Client: The target is a bacterial ATP-binding protein: MKELTIDATIENIGKVTAFVDEQLEQLNCPLKAQMQIDIAIDELFGNIAHYAYNPETGPATVRVDVLQEPLSVVVTFIDNGIAYDPLAREDPNVALTAQEREIGGLGIYIVKKSMDEISYEYKDGQNILRIKKELLD
The starting nanobody is: DVQLVESGGGLVQPGGSLRLSCAASESTIKNYVLAWYRQGPGEQRELVAVIKSDGTTGYADSVKGRFTISRDNAKNMVYLLMSNLRPEDTAVYYCNRFDYEPWGQGTQVTVSS

Structure prediction before any mutation:
Amino acid sequence: MKELTIDATIENIGKVTAFVDEQLEQLNCPLKAQMQIDIAIDELFGNIAHYAYNPETGPATVRVDVLQEPLSVVVTFIDNGIAYDPLAREDPNVALTAQEREIGGLGIYIVKKSMDEISYEYKDGQNILRIKKELLD
Amino acid sequence: DVQLVESGGGLVQPGGSLRLSCAASESTIKNYVLAWYRQGPGEQRELVAVIKSDGTTGYADSVKGRFTISRDNAKNMVYLLMSNLRPEDTAVYYCNRFDYEPWGQGTQVTVSS
Repeated sequence: MKELTIDATIENIGKVTAFVDEQLEQLNCPLKAQMQIDIAIDELFGNIAHYAYNPETGPATVRVDVLQEPLSVVVTFIDNGIAYDPLAREDPNVALTAQEREIGGLGIYIVKKSMDEISYEYKDGQNILRIKKELLD
Repeated sequence: DVQLVESGGGLVQPGGSLRLSCAASESTIKNYVLAWYRQGPGEQRELVAVIKSDGTTGYADSVKGRFTISRDNAKNMVYLLMSNLRPEDTAVYYCNRFDYEPWGQGTQVTVSS
């Protein structure tokens, strides 16, 4: 288990992605799974940056755990902001035009479809969101 | 839906090079994660290379160091430069948004002496 605590800002997404990718590289993570996890980080950490403390800023903790049998990665996002369950959103209309899809609205849907497990919990003043991805596709 | 059309395939000798092109029908690809896939005879389609909207790239181990993915957002183009080609690179190559359906017709690459 390794953790990174960092200010939840859009500018810091790259540092979070680099932190997680270092762990994935050590595990020989397949390209597809790595990219699915990176997209999930962009969406989930980006949501924290936009909403958890707005208009102020605050920290988020990103935790990486490795499970065996099957080899899997669990990424946990923890913040102390306003309670917000990103999984409670309805699935977006996938018939949207290409321009509408570019603006967003498909992020959490894509994460839900690509991860093997995803869960949200609000506990002790913290938003706790976990994703799990098996690395042996 | 954005339509992506692959071109540039052909017959090439082992050790040769080839550049594949992928043209988008609209000027909206700059925000997409784009990828090249391939499917060899009797094989499953596999991810070969990916390029994120910020230009970050990733490659399957089988092609790392030999293939280069790139994008030209102004021209709505994605490219795959393939170098030091081997017979096992023989496949139909597909361009698409990462983890998205449906698929185009692809472009055939054949590496044979």
Where do they meet?

Consultant: On a mostly helical surface, where the target's L31, M35 and I39 form a hydrophobic strip among the polar K32, Q34, Q36, D38 and D42. The binder's V33, L47, V50, K52 and F98 pack along it, while its K52 pairs with the target's D42 and its D99 with K32. Nanobody numbering is simply sequential. All structures and binding effects here are computed, not measured.

Client: What does G to F at position 58 do?

Consultant: It is predicted to improve binding. In CDR2, glycine only grazes the target's L31, whereas phenylalanine packs against L31, Q34 and M35. The binder shifts and its D99 loses the salt bridge to K32, but the added hydrophobic cover probably outweighs that. This variant becomes the template, the best design so far.

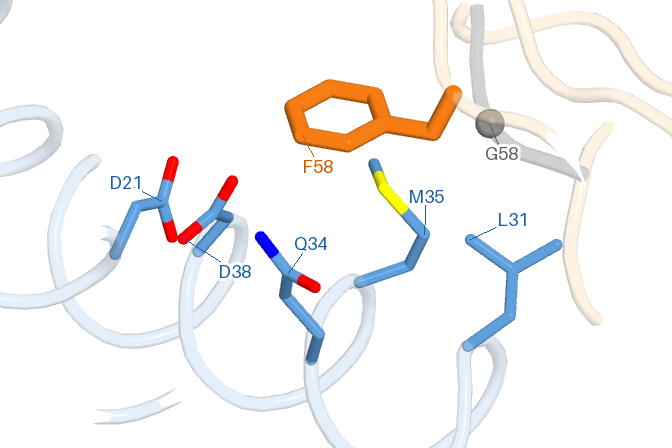
G to F at position 58 near the target's L31, Q34 and M35, with the old side chain gray, the new one orange and target residues blue. Each close-up shows one of several predicted models, with close polar atoms joined by dashes; the text follows the consensus of the predictions, so the two can differ.

Client: And V to Y at position 33?

Consultant: Predicted affinity increases greatly. This CDR1 valine only brushes the target's M35 in the template. Tyrosine lies against M35, D38, I39 and D42 and hydrogen-bonds to D42, so its ring and hydroxyl seem well matched to a spot where nonpolar and acidic residues meet. The binder's K52 also leaves M35 and gains a hydrogen bond to T17. Y33 joins the template.

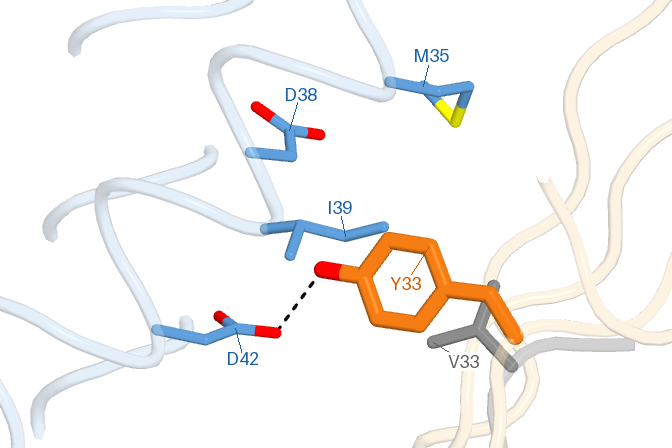
V to Y at position 33, beside the target's M35, D38, I39 and D42.

Client: What about N to F at position 31, R to Y at 97 and D to P at 99?

Consultant: Predicted affinity is about the same. Binder position 31 merely skims a target loop either way, and 97 makes no lasting contact. Proline at 99 trades a hydrogen bond to the target's Q36 for packing against I110. Gains and losses may cancel, and the template stays.

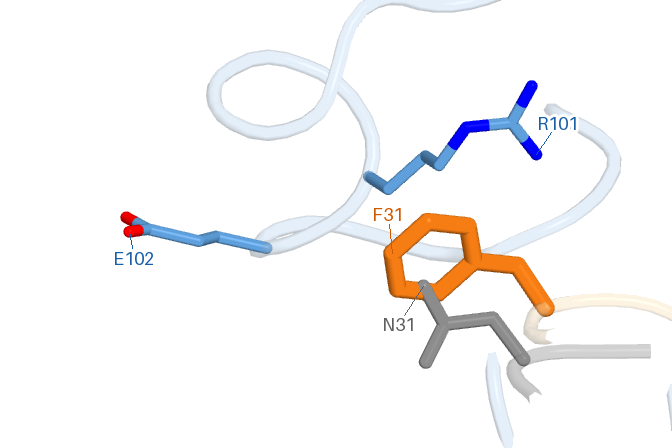
N to F at position 31, near the target's R101 and E102.

Client: N to I at position 31, Y to F at 33 and F to D at 98?

Consultant: That combination is predicted to impair binding severely, and no reliable complex emerges. It removes the hydroxyl that bonds to the target's D42, and puts a charge where a CDR3 ring lay against K32, M35, Q36 and I39. Either could be costly, but their effects cannot be separated.

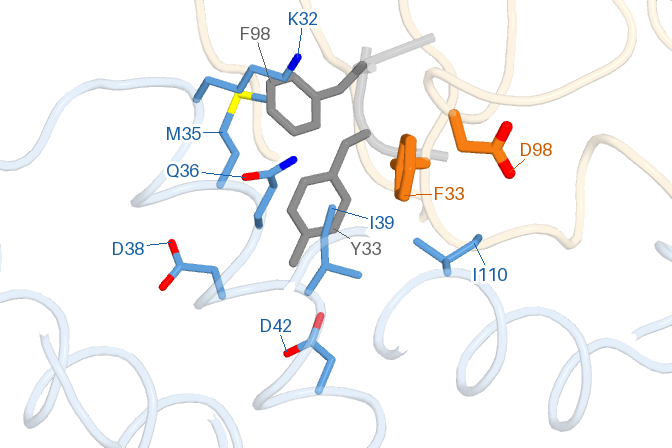
Y to F at position 33 and F to D at 98, with the target's M35, Q36, I39 and D42.

Client: D to G at position 99?

Consultant: Predicted affinity decreases sharply. The hydrogen bond to the target's Q36 disappears, glycine offers no steady replacement, and the binder moves. The proline variant lost that bond too without an overall cost, so glycine's flexibility or lack of packing may be the problem.

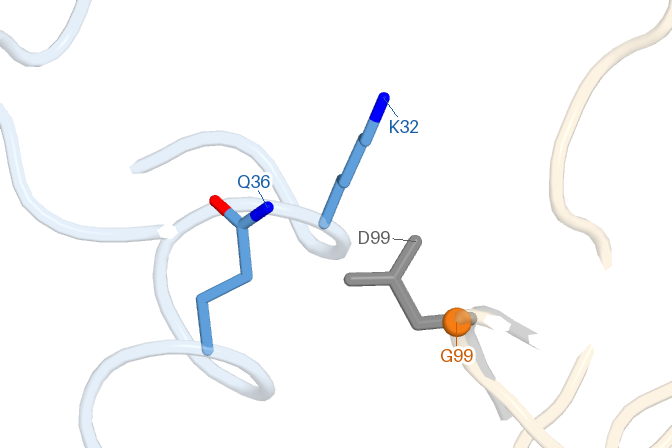
D to G at position 99, near the target's K32 and Q36.

Client: How does S to P at position 53 fare?

Consultant: It leaves predicted affinity essentially unchanged. Neither residue has steady contact with the target, and CDR2 apparently tolerates the stiffer backbone. The template keeps serine.

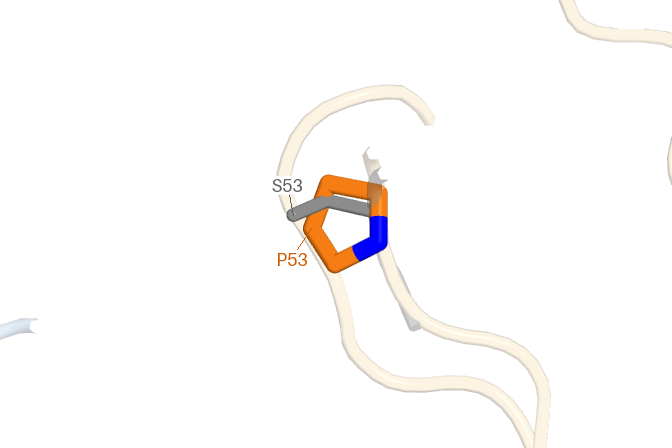
S to P at position 53, with no target residue close enough to draw.

Client: Take Y to A at position 33, F to Y at 58 and Y to L at 59.

Consultant: Together they are predicted to impair binding greatly. Alanine hardly reaches the target's I39 and cannot bond to D42. The binder's Y58 gains a hydrogen bond to D38 but stops packing against D21, L31 and Q34, while position 59 remains marginal. Losing the ring at 33 is a plausible cause, though this variant does not isolate it.

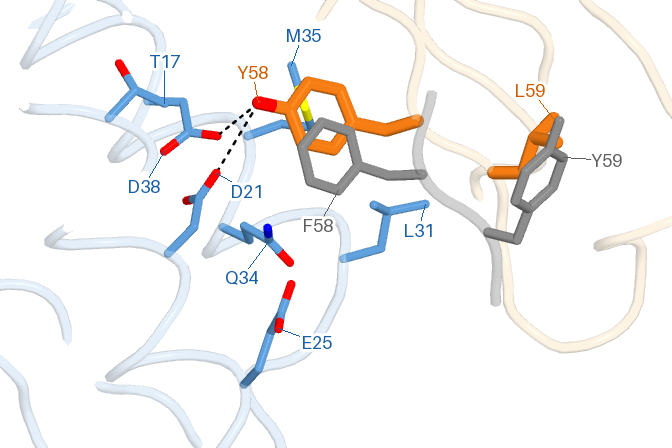
F to Y at position 58 and Y to L at 59, near the target's D21, L31, M35 and D38.

Client: V to S at position 50?

Consultant: Predicted affinity decreases steeply, with no dependable placement of the binder. This CDR2 valine rests on the target's M35, and a small polar serine is probably a poor cover for that hydrophobic side chain.

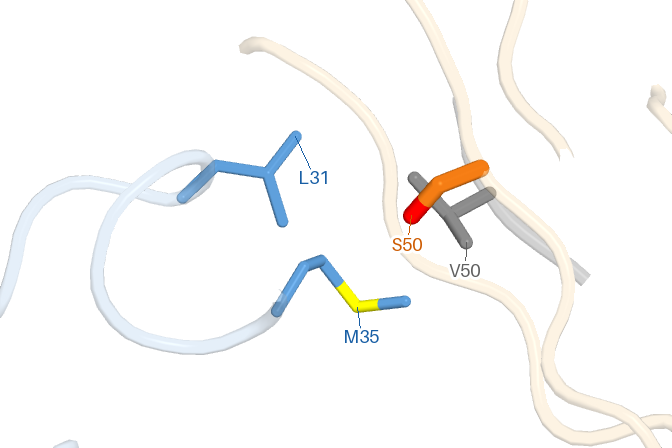
V to S at position 50, beside the target's L31 and M35.

Client: What about Y to A at position 33 alone?

Consultant: By itself it is predicted to impair binding greatly. The tyrosine's packing and its bond to the target's D42 give way to a faint touch on I39. As the binder resettles, its K52 pairs with D42 instead of D38, and its D99 with K32, but those salt bridges evidently do not compensate.

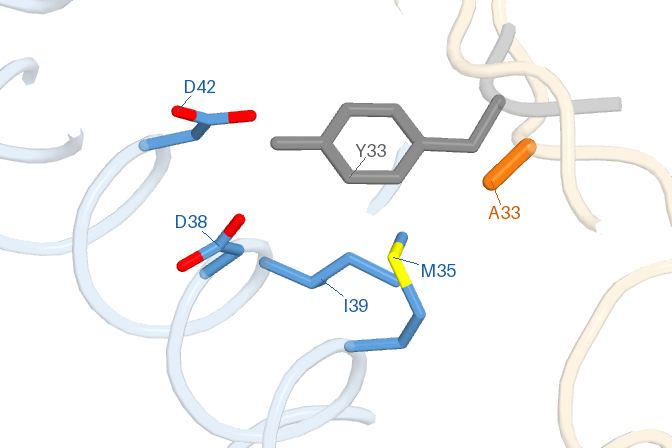
Y to A at position 33, with the target's M35, D38, I39 and D42.

Client: T to N at position 28, Y to V at 33 and F to A at 58?

Consultant: There is a large decrease in predicted affinity. Position 28 makes no steady contact before or after. Valine at 33 packs only against the target's I39, and alanine at 58 just grazes L31 and M35. Both rings that helped earlier are gone, which likely explains the loss.

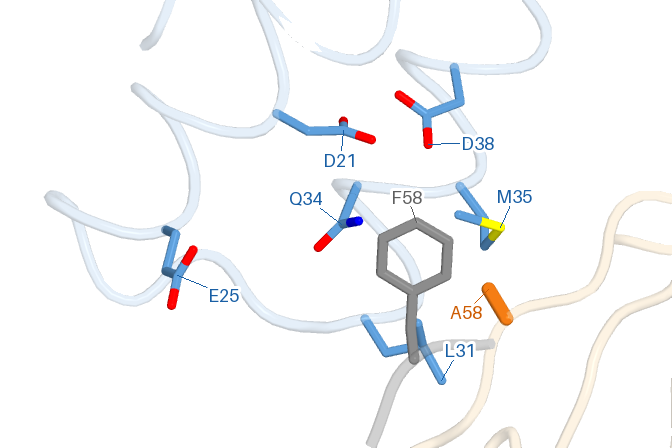
F to A at position 58, near the target's D21, L31, Q34 and M35.

Client: K to R at position 30, V to W at 50 and S to P at 53?

Consultant: This set is predicted to improve binding. Where valine packed against the target's M35 alone, tryptophan spans L31, Q34, M35 and D38. The binder shifts: its Y33 gives up M35 and D38 and its F58 gives up L31, while L47 gains M35, F98 gains I110 and K52 forms a salt bridge with D21. Positions 30 and 53 make no steady contact, so tryptophan is a plausible contributor, but it is not tested alone. All three substitutions enter the template.

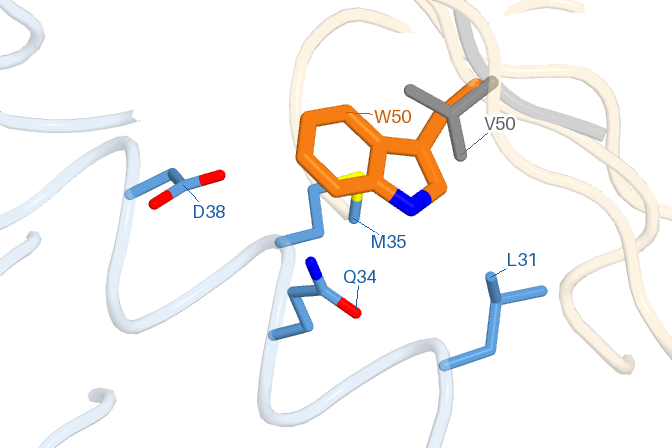
V to W at position 50, against the target's L31, Q34, M35 and D38.

Client: Y to V at position 33, W to V at 50 and F to G at 58?

Consultant: Predicted affinity decreases markedly. With the starting residues restored here, V50 still packs against the target's L31 and M35, but V33 and G58 scarcely make contact, and the binder's K52 loses its links to T17 and D21. R30 and P53 apparently cannot sustain the gains without the rings.

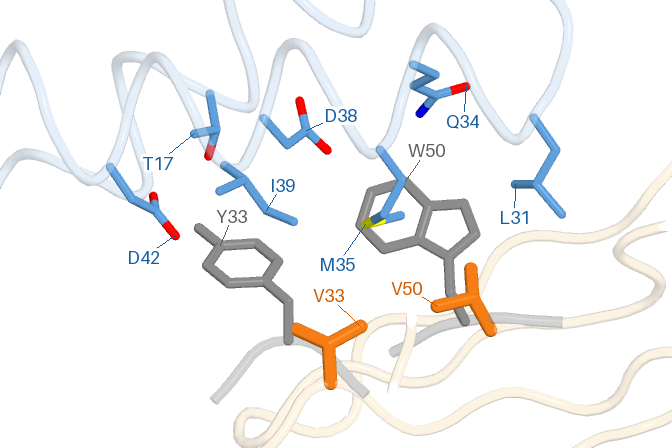
W to V at position 50 and Y to V at 33, with the target's L31, M35, I39 and D42.

Client: And only Y to V at position 33?

Consultant: That is predicted to impair binding severely, leaving no trustworthy binding arrangement. In this template, tyrosine packs against the target's I39 and D42 and hydrogen-bonds to D42. Valine is short and has no hydroxyl, and the binder's W50 and F58 do not seem to make up for it.

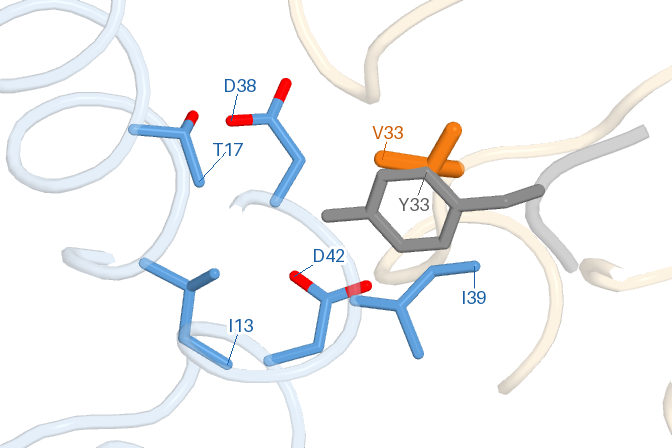
Y to V at position 33, near the target's D38, I39 and D42.

Client: R to L at position 97?

Consultant: Predicted affinity holds roughly steady. This CDR3 arginine packs against L106 in a target loop, which leucine only brushes. That contact seems to contribute little, and the template keeps arginine.

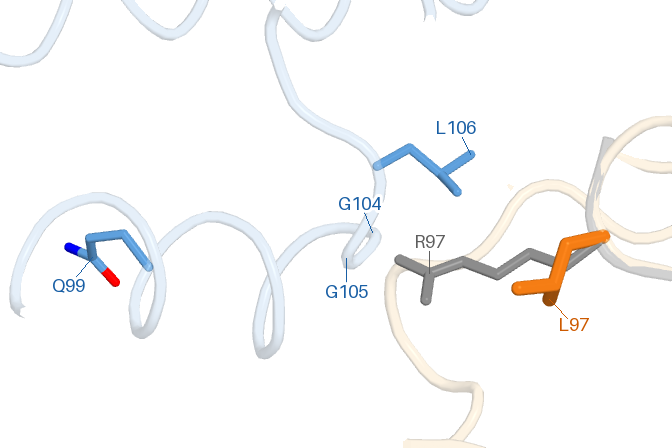
R to L at position 97, near the target's Q99, G104, G105 and L106.

Client: Y to F at position 33, D to Y at 99 and Y to F at 100?

Consultant: Predicted affinity decreases greatly, and the complex cannot be modelled with confidence. The variant removes the groups behind three polar links: binder Y33 to target D42, binder D99 to target K32, and binder Y100 to target Q99. Which matters most is unresolved.

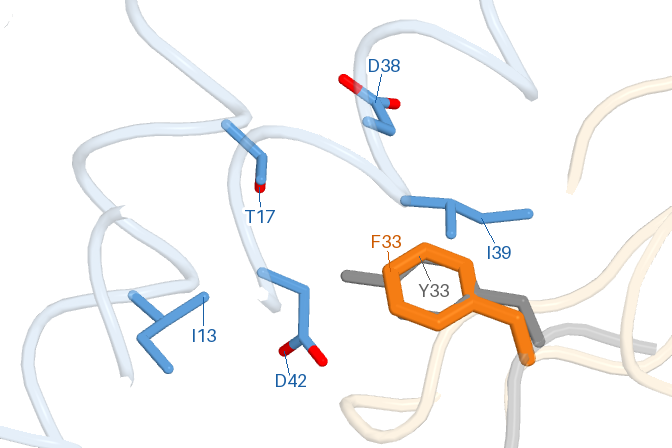
Y to F at position 33, near the target's D38, I39 and D42.

Client: N to K at position 31?

Consultant: It has no clear effect on predicted binding. Asparagine hydrogen-bonds to the backbone of the target's E102 and packs against E102 and I103, whereas lysine only skims I103. These loop contacts appear dispensable, and the template is unchanged.

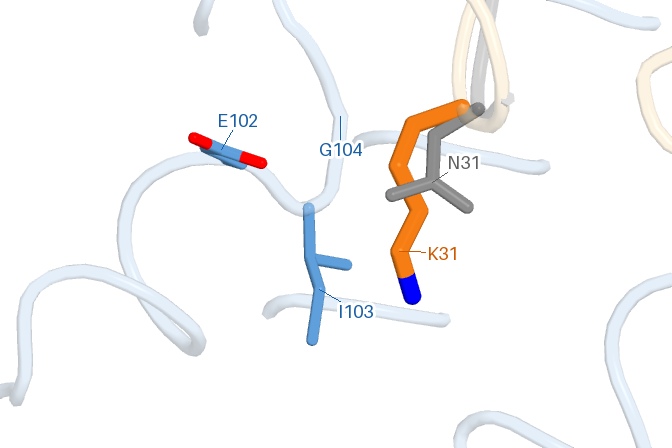
N to K at position 31, beside the target's E102, I103 and G104.

Client: Which design is best overall?

Consultant: The one carrying R30, Y33, W50, P53 and F58. Its predicted affinity is far above the start's, and its interface is modelled with confidence: DVQLVESGGGLVQPGGSLRLSCAASESTIRNYYLAWYRQGPGEQRELVAWIKPDGTTFYADSVKGRFTISRDNAKNMVYLLMSNLRPEDTAVYYCNRFDYEPWGQGTQVTVSS

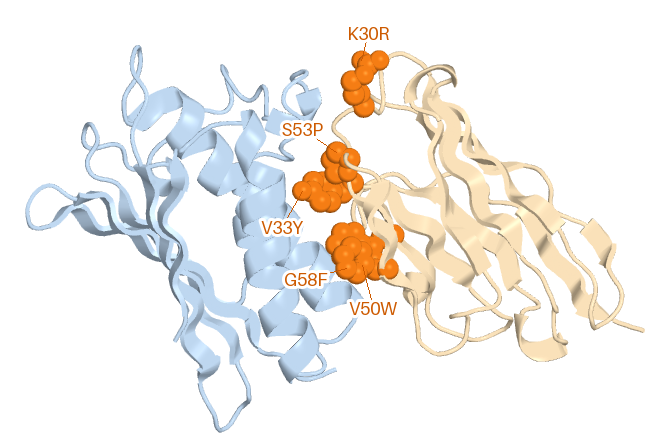
The final complex, with the target pale blue, the binder pale orange and side chains that differ from the start as orange spheres.

Client: So what does this target want from a binder?

Consultant: The predictions favor aromatic cover along its L31, M35 and I39 strip, with polar partners at the edges. The best-supported choice is tyrosine at binder position 33, packing against I39 and bonding to D42, though its hydroxyl is never tested alone. They also favor phenylalanine at 58, against the target's D21 and Q34, and a hydrophobic residue at 50, probably tryptophan, over M35. The binder's L47 and F98 extend that packing, while its K52 pairs with the target's D21 and D38, and its D99 with K32. Binder positions 31, 53 and 97 look tolerant. Avoid small residues at 33, serine at 50 and glycine at 99, and be wary of shrinking 58 or putting a charge at 98.